The target is a metallopeptidase from Mycetocola.

Target sequence: MDPRLPPWWGTLFDPSDTAQARVEDDVENADYAAGIVTLGSARWRIRTARLTPTKPGGFVSAWRRGEGGITEPFTADPTLAGMIVFIEDREHRGAFIWDTATLTELGILHSSAHPGKRGFRVYPSWCTGLNRQAEATQRRQAAGFVELRA

Starting minibinder sequence: QRRLSPEEYRQVQIARARRRLRRSRRRYRRSGSNGDDHPRQRSIFRLLKSVFRRVVRANGLSNADSLVSAIESE

All structures and effects on binding described here are computed predictions, and none has been measured.

Problem: Trial 1 makes the binder changes p.Ile44Val and p.Leu47Ile. Binder Ile44 rests against target Trp44, Ala81 and Asp99, and binder Leu47 against target Phe13, Asp17, Leu39 and Trp44. My budget covers only variants that improve binding. Does this one qualify?

Solution: It doesn't; predicted binding falls far below that of the starting design, which remains the running best. Val44 no longer reaches target Asp99, and Ile47 loses target Trp44. Side-chain length and branching probably matter on this largely nonpolar patch, though neither change is tested alone.

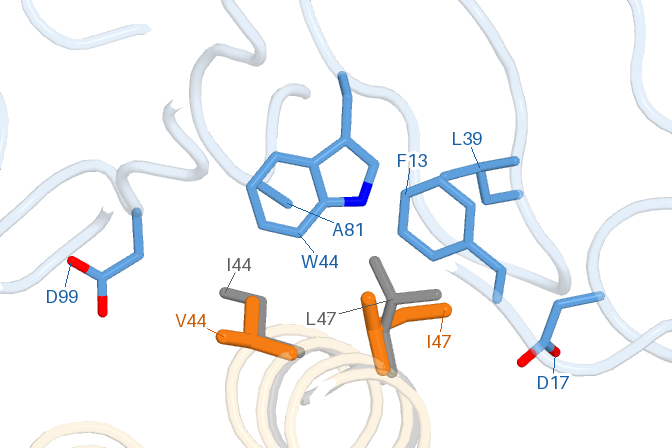
The changes p.Ile44Val and p.Leu47Ile, with old side chains gray, new ones orange, and target Phe13, Asp17, Leu39, Trp44, Ala81 and Asp99 blue. These views use one predicted model apiece and draw its polar contacts as dashes; the text counts only contacts that most of the models share.

Problem: Trial 2 pairs p.Tyr9Phe with p.Leu47Lys. Binder Tyr9 touches and hydrogen-bonds to target Glu147, while Leu47 covers the patch around target Phe13. Would dropping this variant mean missing a better binder?

Solution: No, drop it; modelled binding declines steeply. The binder cannot be placed reliably, so its new contacts are unknown. The cost of burying a charged lysine among nonpolar residues is a likely cause.

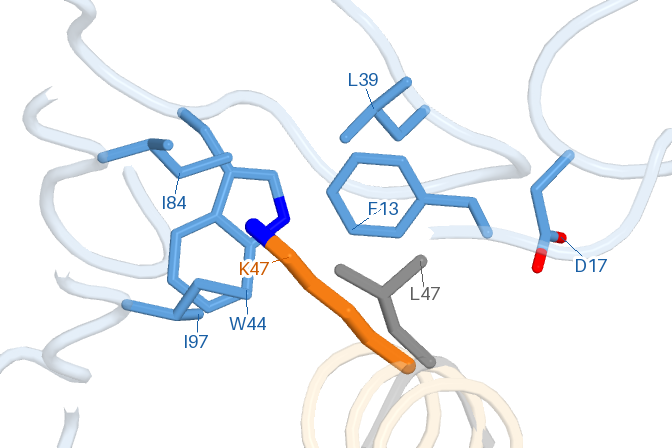
The p.Leu47Lys change, laid onto the earlier pose, with target Phe13, Leu39 and Trp44.

Problem: In trial 3, p.Arg23Trp and p.Arg46Tyr replace binder arginines that form salt bridges with target Glu105 and Asp17, respectively. What is the expected outcome relative to the running best?

Solution: Binding is expected to be greatly impaired. Trp23 only grazes target Thr102, Tyr46 finds no lasting partner, and binder Tyr9 lets go of target Glu147. Trading two charge pairs for bulky rings that find little to rest on may explain the loss.

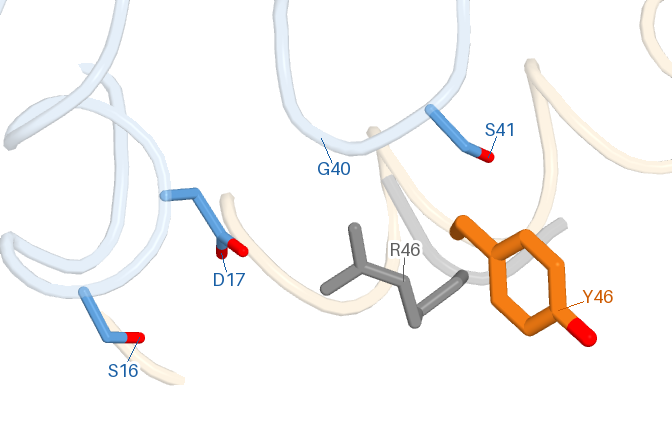
The p.Arg46Tyr change near target Ser16, Asp17, Gly40 and Ser41.

Problem: Trial 4 combines p.Gln1Tyr and p.Tyr9Asn. Binder Gln1, in the opening loop, lies against target Glu135, and Tyr9, in the first helix, engages target Glu147. Where does this variant stand relative to the running best?

Solution: Behind it in predicted binding. Tyr1 merely brushes target Glu135, and Asn9 scarcely reaches target Arg149. Both positions lose packing, at position 9 perhaps because asparagine is too short to stand in for a ring.

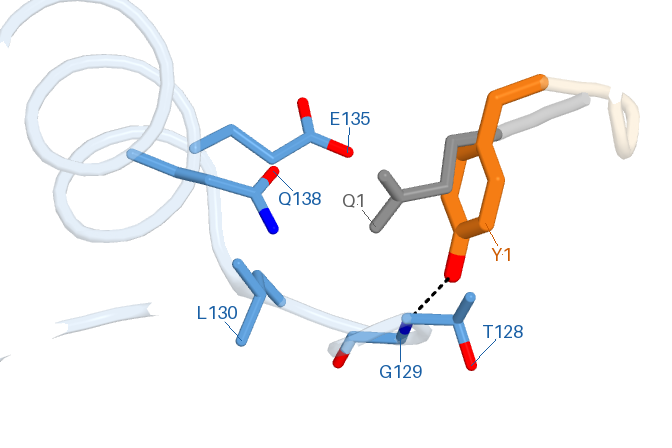
The p.Gln1Tyr change near target Thr128, Glu135 and Gln138.

Problem: Trial 5 introduces p.Leu47Arg and p.Leu48Tyr in the binder's second helix. Leu47 sits on the target's nonpolar patch, while Leu48 just reaches target Ile97. Could you assess whether this makes a better or a worse binder?

Solution: A much worse one, by prediction, with no dependable bound arrangement. As with lysine, a charge at position 47 probably suits the patch poorly, although the larger Tyr48 could also interfere.

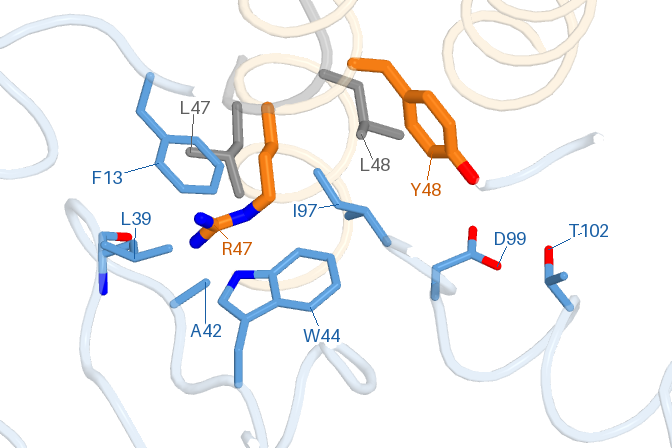
The p.Leu47Arg and p.Leu48Tyr changes, laid onto the earlier pose, with target Phe13, Leu39, Trp44 and Ile97.

Problem: Trial 6 tests p.Arg20Glu with p.Leu47Trp. Binder Arg20 hydrogen-bonds to the backbone of target Ala143 and Gly144, and Leu47 nestles against target Phe13, Leu39 and Trp44. Does this pair raise binding?

Solution: It doesn't; it sharply lowers computed binding and leaves the binder's placement uncertain. Glutamate cannot donate hydrogen bonds to backbone carbonyls as arginine can, and tryptophan may be too large for the leucine's space. Either could be responsible.

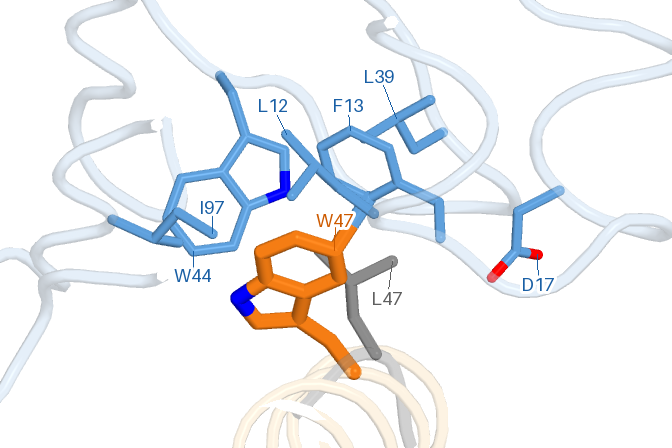
The p.Leu47Trp change among target Phe13, Leu39, Trp44 and Ile97.

Problem: Trial 7 brings together p.Tyr9Phe and p.Arg53Asp. Binder Tyr9 hydrogen-bonds to target Glu147, and Arg53 forms a salt bridge with target Asp14. If I can afford only improved binders, does this one qualify?

Solution: It doesn't; predicted binding goes far down. The binder shifts, Phe9 moves onto target Ser125, Gln138 and Arg139, and Asp53 makes no stable contact. Placing a negative charge near target Asp14 is a plausible cause, though it is not isolated here.

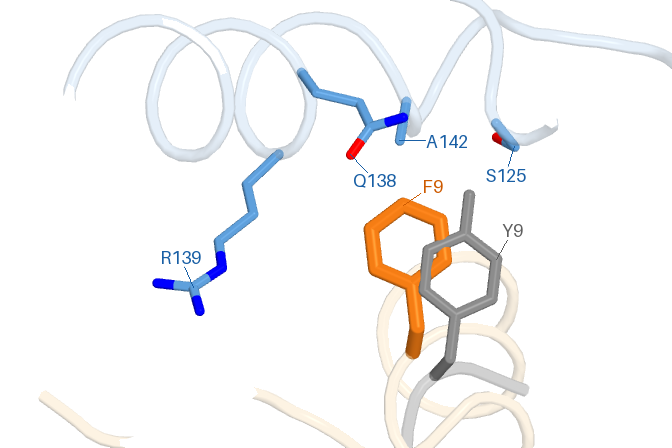
The p.Tyr9Phe change, with the old binder laid onto the new pose, near target Ser125, Gln138, Arg139 and Ala142.

Problem: Trial 8 makes p.Arg40Leu and p.Leu47Val. Binder Arg40 hydrogen-bonds to the backbone of target Leu80, and Leu47 spans target Phe13, Asp17, Leu39 and Trp44. Would I miss a better binder by leaving this one out?

Solution: No; expected binding declines. Leu40 leans on target Leu80 and Ala81 without the hydrogen bond, and Val47 falls short of target Asp17. The new packing apparently does not repay those losses.

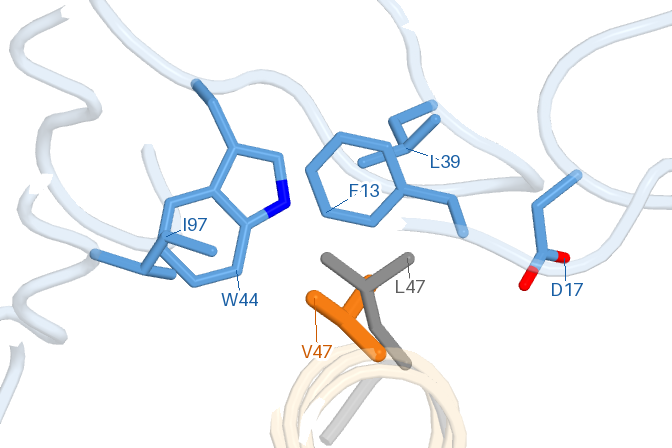
The p.Leu47Val change among target Phe13, Asp17, Leu39 and Trp44.

Problem: Trial 9 pairs p.Arg46Leu with p.Leu48Ile. Binder Arg46 makes a salt bridge to target Asp17, and Leu48 grazes target Ile97. What outcome do you expect relative to the running best?

Solution: Predicted binding is comparable, and the starting design stays the running best. Leu46 has no persistent partner, while Ile48 still brushes target Ile97. This suggests that the salt bridge from position 46 contributes little, as is common for charge pairs exposed to water.

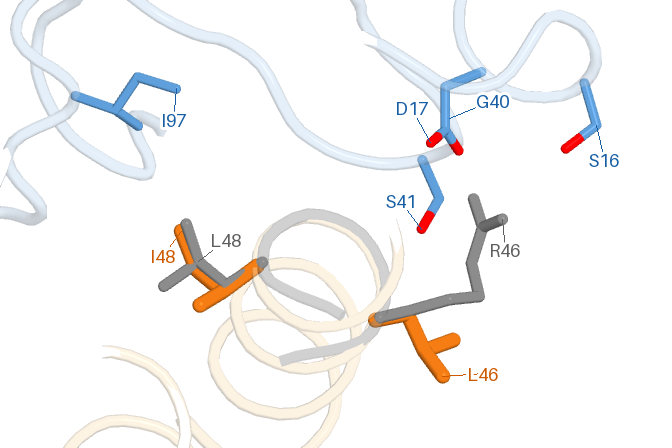
The p.Arg46Leu and p.Leu48Ile changes with target Asp17, Ser41 and Ile97.

Problem: Trial 10 introduces p.Arg27Trp and p.Arg46Ile. Binder Arg27 forms salt bridges with target Asp99 and Glu105 and touches Ala101, while binder Arg46 pairs with target Asp17. Would you tell me where this variant stands against the running best?

Solution: Far behind in the prediction, which yields no trustworthy complex. Since trial 9 tolerates losing Arg46, suspicion falls on Trp27, which cannot balance the target's two acids. Isoleucine's weaker preference for helices could also contribute.

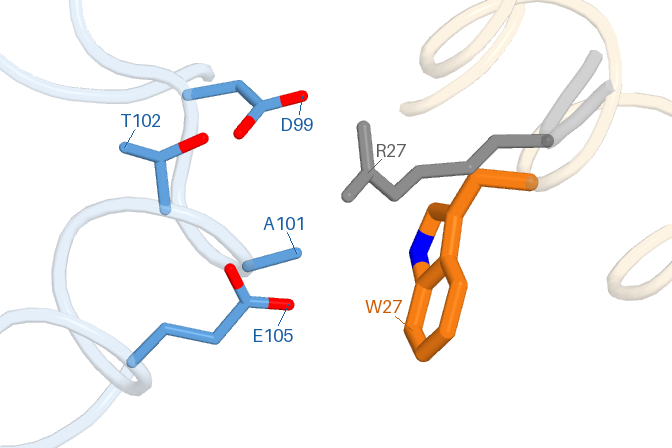
The p.Arg27Trp change with target Asp99, Ala101, Thr102 and Glu105.

Problem: Trial 11 combines p.Arg23Gln and p.Arg40Lys. Binder Arg23 pairs with target Glu105, and Arg40 bonds to the backbone of target Leu80. Does this turn the design into a better or a worse binder?

Solution: A worse binder, as modelled. Gln23 has no consistent contact, whereas Lys40 hydrogen-bonds to the backbone of target Pro78 and Leu80 and touches Ala81. Because lysine preserves the role of position 40, the lost salt bridge seems the likelier cause.

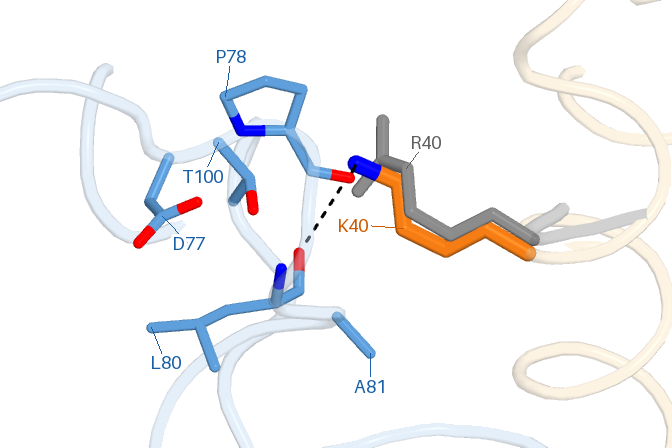
The p.Arg40Lys change beside target Pro78, Leu80 and Ala81.

Problem: Trial 12 tests p.Arg40Met and p.Val51Met. Binder Arg40 bonds to target Leu80, and Val51 sits against target Phe13, Ile97 and Val146. Can you say whether the pair raises binding?

Solution: It doesn't; predicted binding is lower. Met40 lies along target Thr79, Leu80 and Ala81 without a hydrogen bond. Met51 loses target Val146, and binder Arg54 loses its bond to target Thr11 and its packing against Leu12. The longer side chain at position 51 may disturb the local fit.

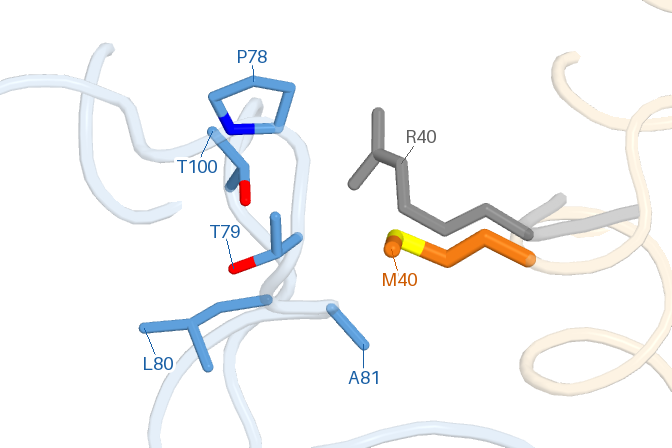
The p.Arg40Met change beside target Thr79, Leu80 and Ala81.

Problem: Trial 13 makes p.Arg40Ile and p.Ser50Tyr. Binder Arg40 holds the backbone of target Leu80, and Ser50 touches target Asp14. With a budget only for improvements, should I include this variant?

Solution: No; computed binding is flat, and neither change is kept. Ile40 meets target Thr79 and Ala81, while Tyr50 spreads over target Leu12 through Pro15. That broader contact may offset the lost hydrogen bond and the loosened packing of binder Leu47.

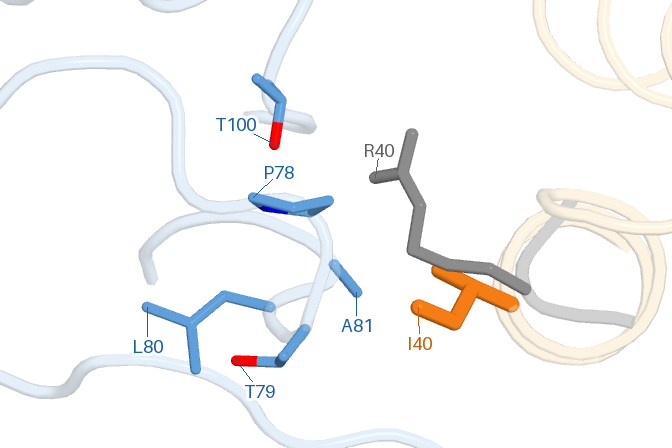
The p.Arg40Ile change beside target Thr79, Leu80 and Ala81.

Problem: Trial 14 pairs p.Arg23His with p.Ile44Arg. Binder Arg23 bridges to target Glu105, and Ile44 rests on target Trp44, Ala81 and Asp99. If I drop this variant, do I miss a better binder?

Solution: No, drop it; predicted binding falls heavily, and no reliable placement emerges. Arginine probably fits badly in the isoleucine's space despite the nearby target Asp99, and a mostly neutral histidine is unlikely to maintain the salt bridge.

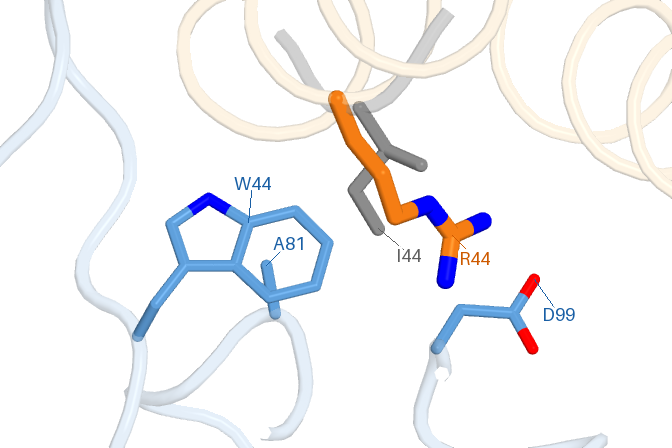
The p.Ile44Arg change with target Trp44, Ala81 and Asp99.

Problem: Trial 15 combines p.Val12Glu and p.Arg46Asn. Binder Val12, in the first helix, has no regular target contact, while Arg46 pairs with target Asp17. What is the expected outcome relative to the running best?

Solution: Binding is predicted to improve, and both changes enter the running best. Neither new residue holds on to the target. Binder Arg16 gains a hydrogen bond to the backbone of target Ala142, while binder Arg20 loses one to target Gly144. These contacts do not explain the gain.

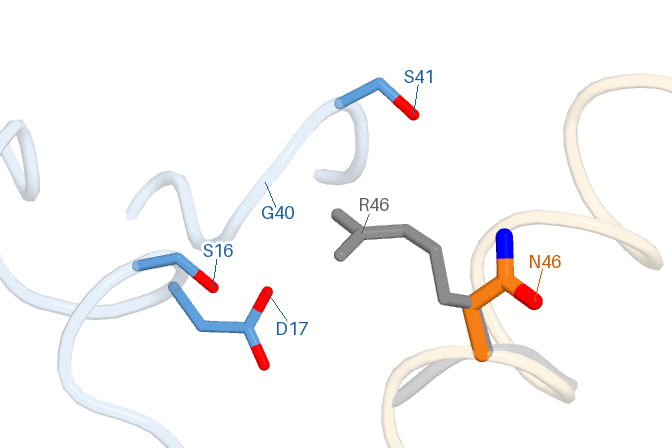
The p.Arg46Asn change near target Ser16, Asp17, Gly40 and Ser41.

Problem: Trial 16 introduces p.Arg23Phe and p.Arg54Lys. Binder Arg23 pairs with target Glu105, while Arg54 now touches target Leu12 and Phe13 and bonds to the latter's backbone. Where does this variant stand relative to the running best?

Solution: Behind it, as modelled. Lys54 keeps the arginine's contacts, but Phe23 only skims target Glu105, and binder Arg53 loses its salt bridge to target Asp14. The missing charge pairs are the likely cost.

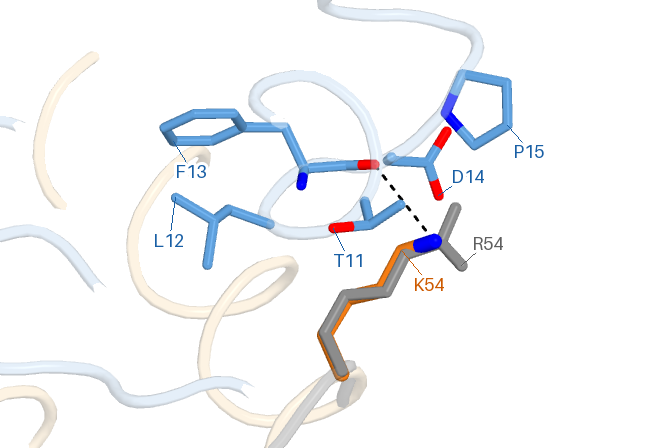
The p.Arg54Lys change beside target Leu12, Phe13 and Asp14.

Problem: Trial 17 tests p.Tyr9Phe with p.Ala58Asn. Binder Tyr9 lies against target Glu147 and Arg149, hydrogen-bonding to the former, while binder Ala58 has no settled contact. Could you assess whether the result is a better or a worse binder?

Solution: A better binder, by prediction, and both changes are carried forward. Phe9 keeps the ring's packing, Asn58 lightly touches target Thr11 and Leu148, and binder Arg16 gains a bond to the backbone of target Phe145. Neither change can be credited alone. The tyrosine hydroxyl does appear dispensable, which points toward the partner changes as the trouble in trials 2 and 7.

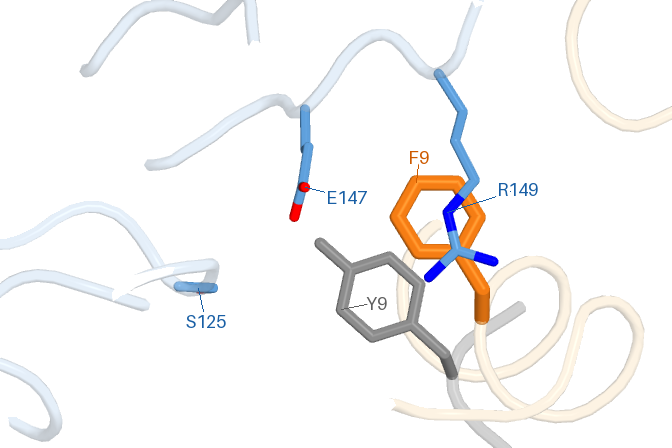
The p.Tyr9Phe change with target Ser125, Glu147 and Arg149.

Problem: Trial 18 makes p.Ala17Ser and p.Arg40Ile. Binder Ala17 has no stable partner, while Arg40 now touches target Pro78 and hydrogen-bonds to target Leu80 and Thr100. Does this pair raise binding?

Solution: It doesn't; it lowers expected binding. Ser17 bonds to the backbone of target Ala143, Ile40 meets target Ser41, and the binder shifts, taking its Phe9 off target Glu147 and Arg149. The new contacts seem not to make up for those surrendered.

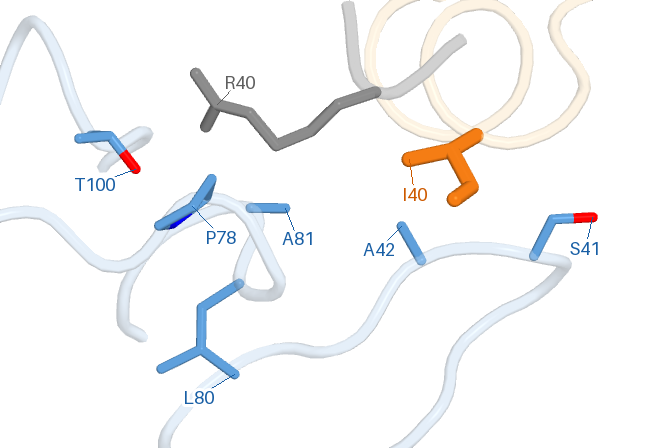
The p.Arg40Ile change with target Ser41, Pro78, Leu80 and Thr100.

Problem: Trial 19 combines p.Leu47Ile and p.Ser50Arg. Binder Leu47 covers target Phe13, Asp17, Leu39 and Trp44, and binder Ser50 hydrogen-bonds to target Asp17 and the backbone of Asp14. Does this variant qualify for a budget reserved for improvements?

Solution: It doesn't; predicted binding is flat, and the running best stands. Ile47 keeps those contacts except target Asp17. Arg50 forms a salt bridge with target Asp14 and bonds to the backbone of Leu12, but the binder shifts and its Phe9 leaves target Glu147 and Arg149. Gains and losses may cancel.

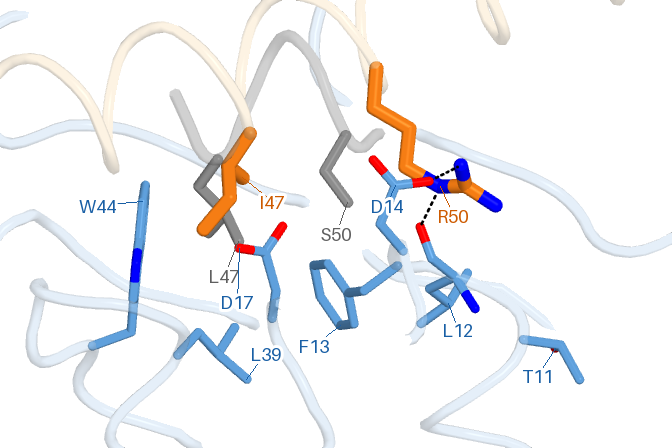
The p.Leu47Ile and p.Ser50Arg changes with target Leu12, Phe13, Asp14, Asp17, Leu39 and Trp44.

The best design overall comes from trial 17 and carries p.Tyr9Phe, p.Val12Glu, p.Arg46Asn and p.Ala58Asn. It is predicted to bind better than the starting design, with a confidently modelled interface.

Final sequence: QRRLSPEEFRQEQIARARRRLRRSRRRYRRSGSNGDDHPRQRSIFNLLKSVFRRVVRNNGLSNADSLVSAIESE

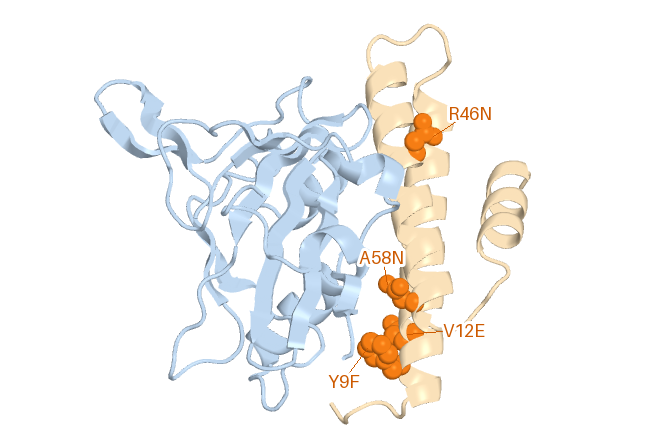
The whole final complex, with the target pale blue, the binder pale orange, and side chains that differ from the start as orange spheres.

The predictions favor a binder whose second helix lays medium-sized nonpolar side chains, Ile44, Leu47 and Val51, across target Phe13, Leu39, Trp44 and Ile97. Around that core they favor positive charges facing the target's acids: binder Arg27 for target Asp99 and Glu105, and binder Arg53 for target Asp14. Binder Arg23 also seems worth keeping, since every variant replacing it fares worse, although its salt bridge is not among the final design's contacts.

The favored design also uses long hydrogen-bond donors at binder positions 16, 20, 40 and 54 to reach the target's backbone, and an aromatic ring at position 9, with no hydroxyl needed, against target Glu147 and Arg149. Binder position 46 can do without its salt bridge, and position 50 has room for larger residues.

The predictions argue against a charge at binder position 44 or 47, extra bulk at 47 or 51, acids at 20 or 53, and aromatic rings in place of Arg23 or Arg27. Because every trial changes two residues, each of these preferences remains an inference.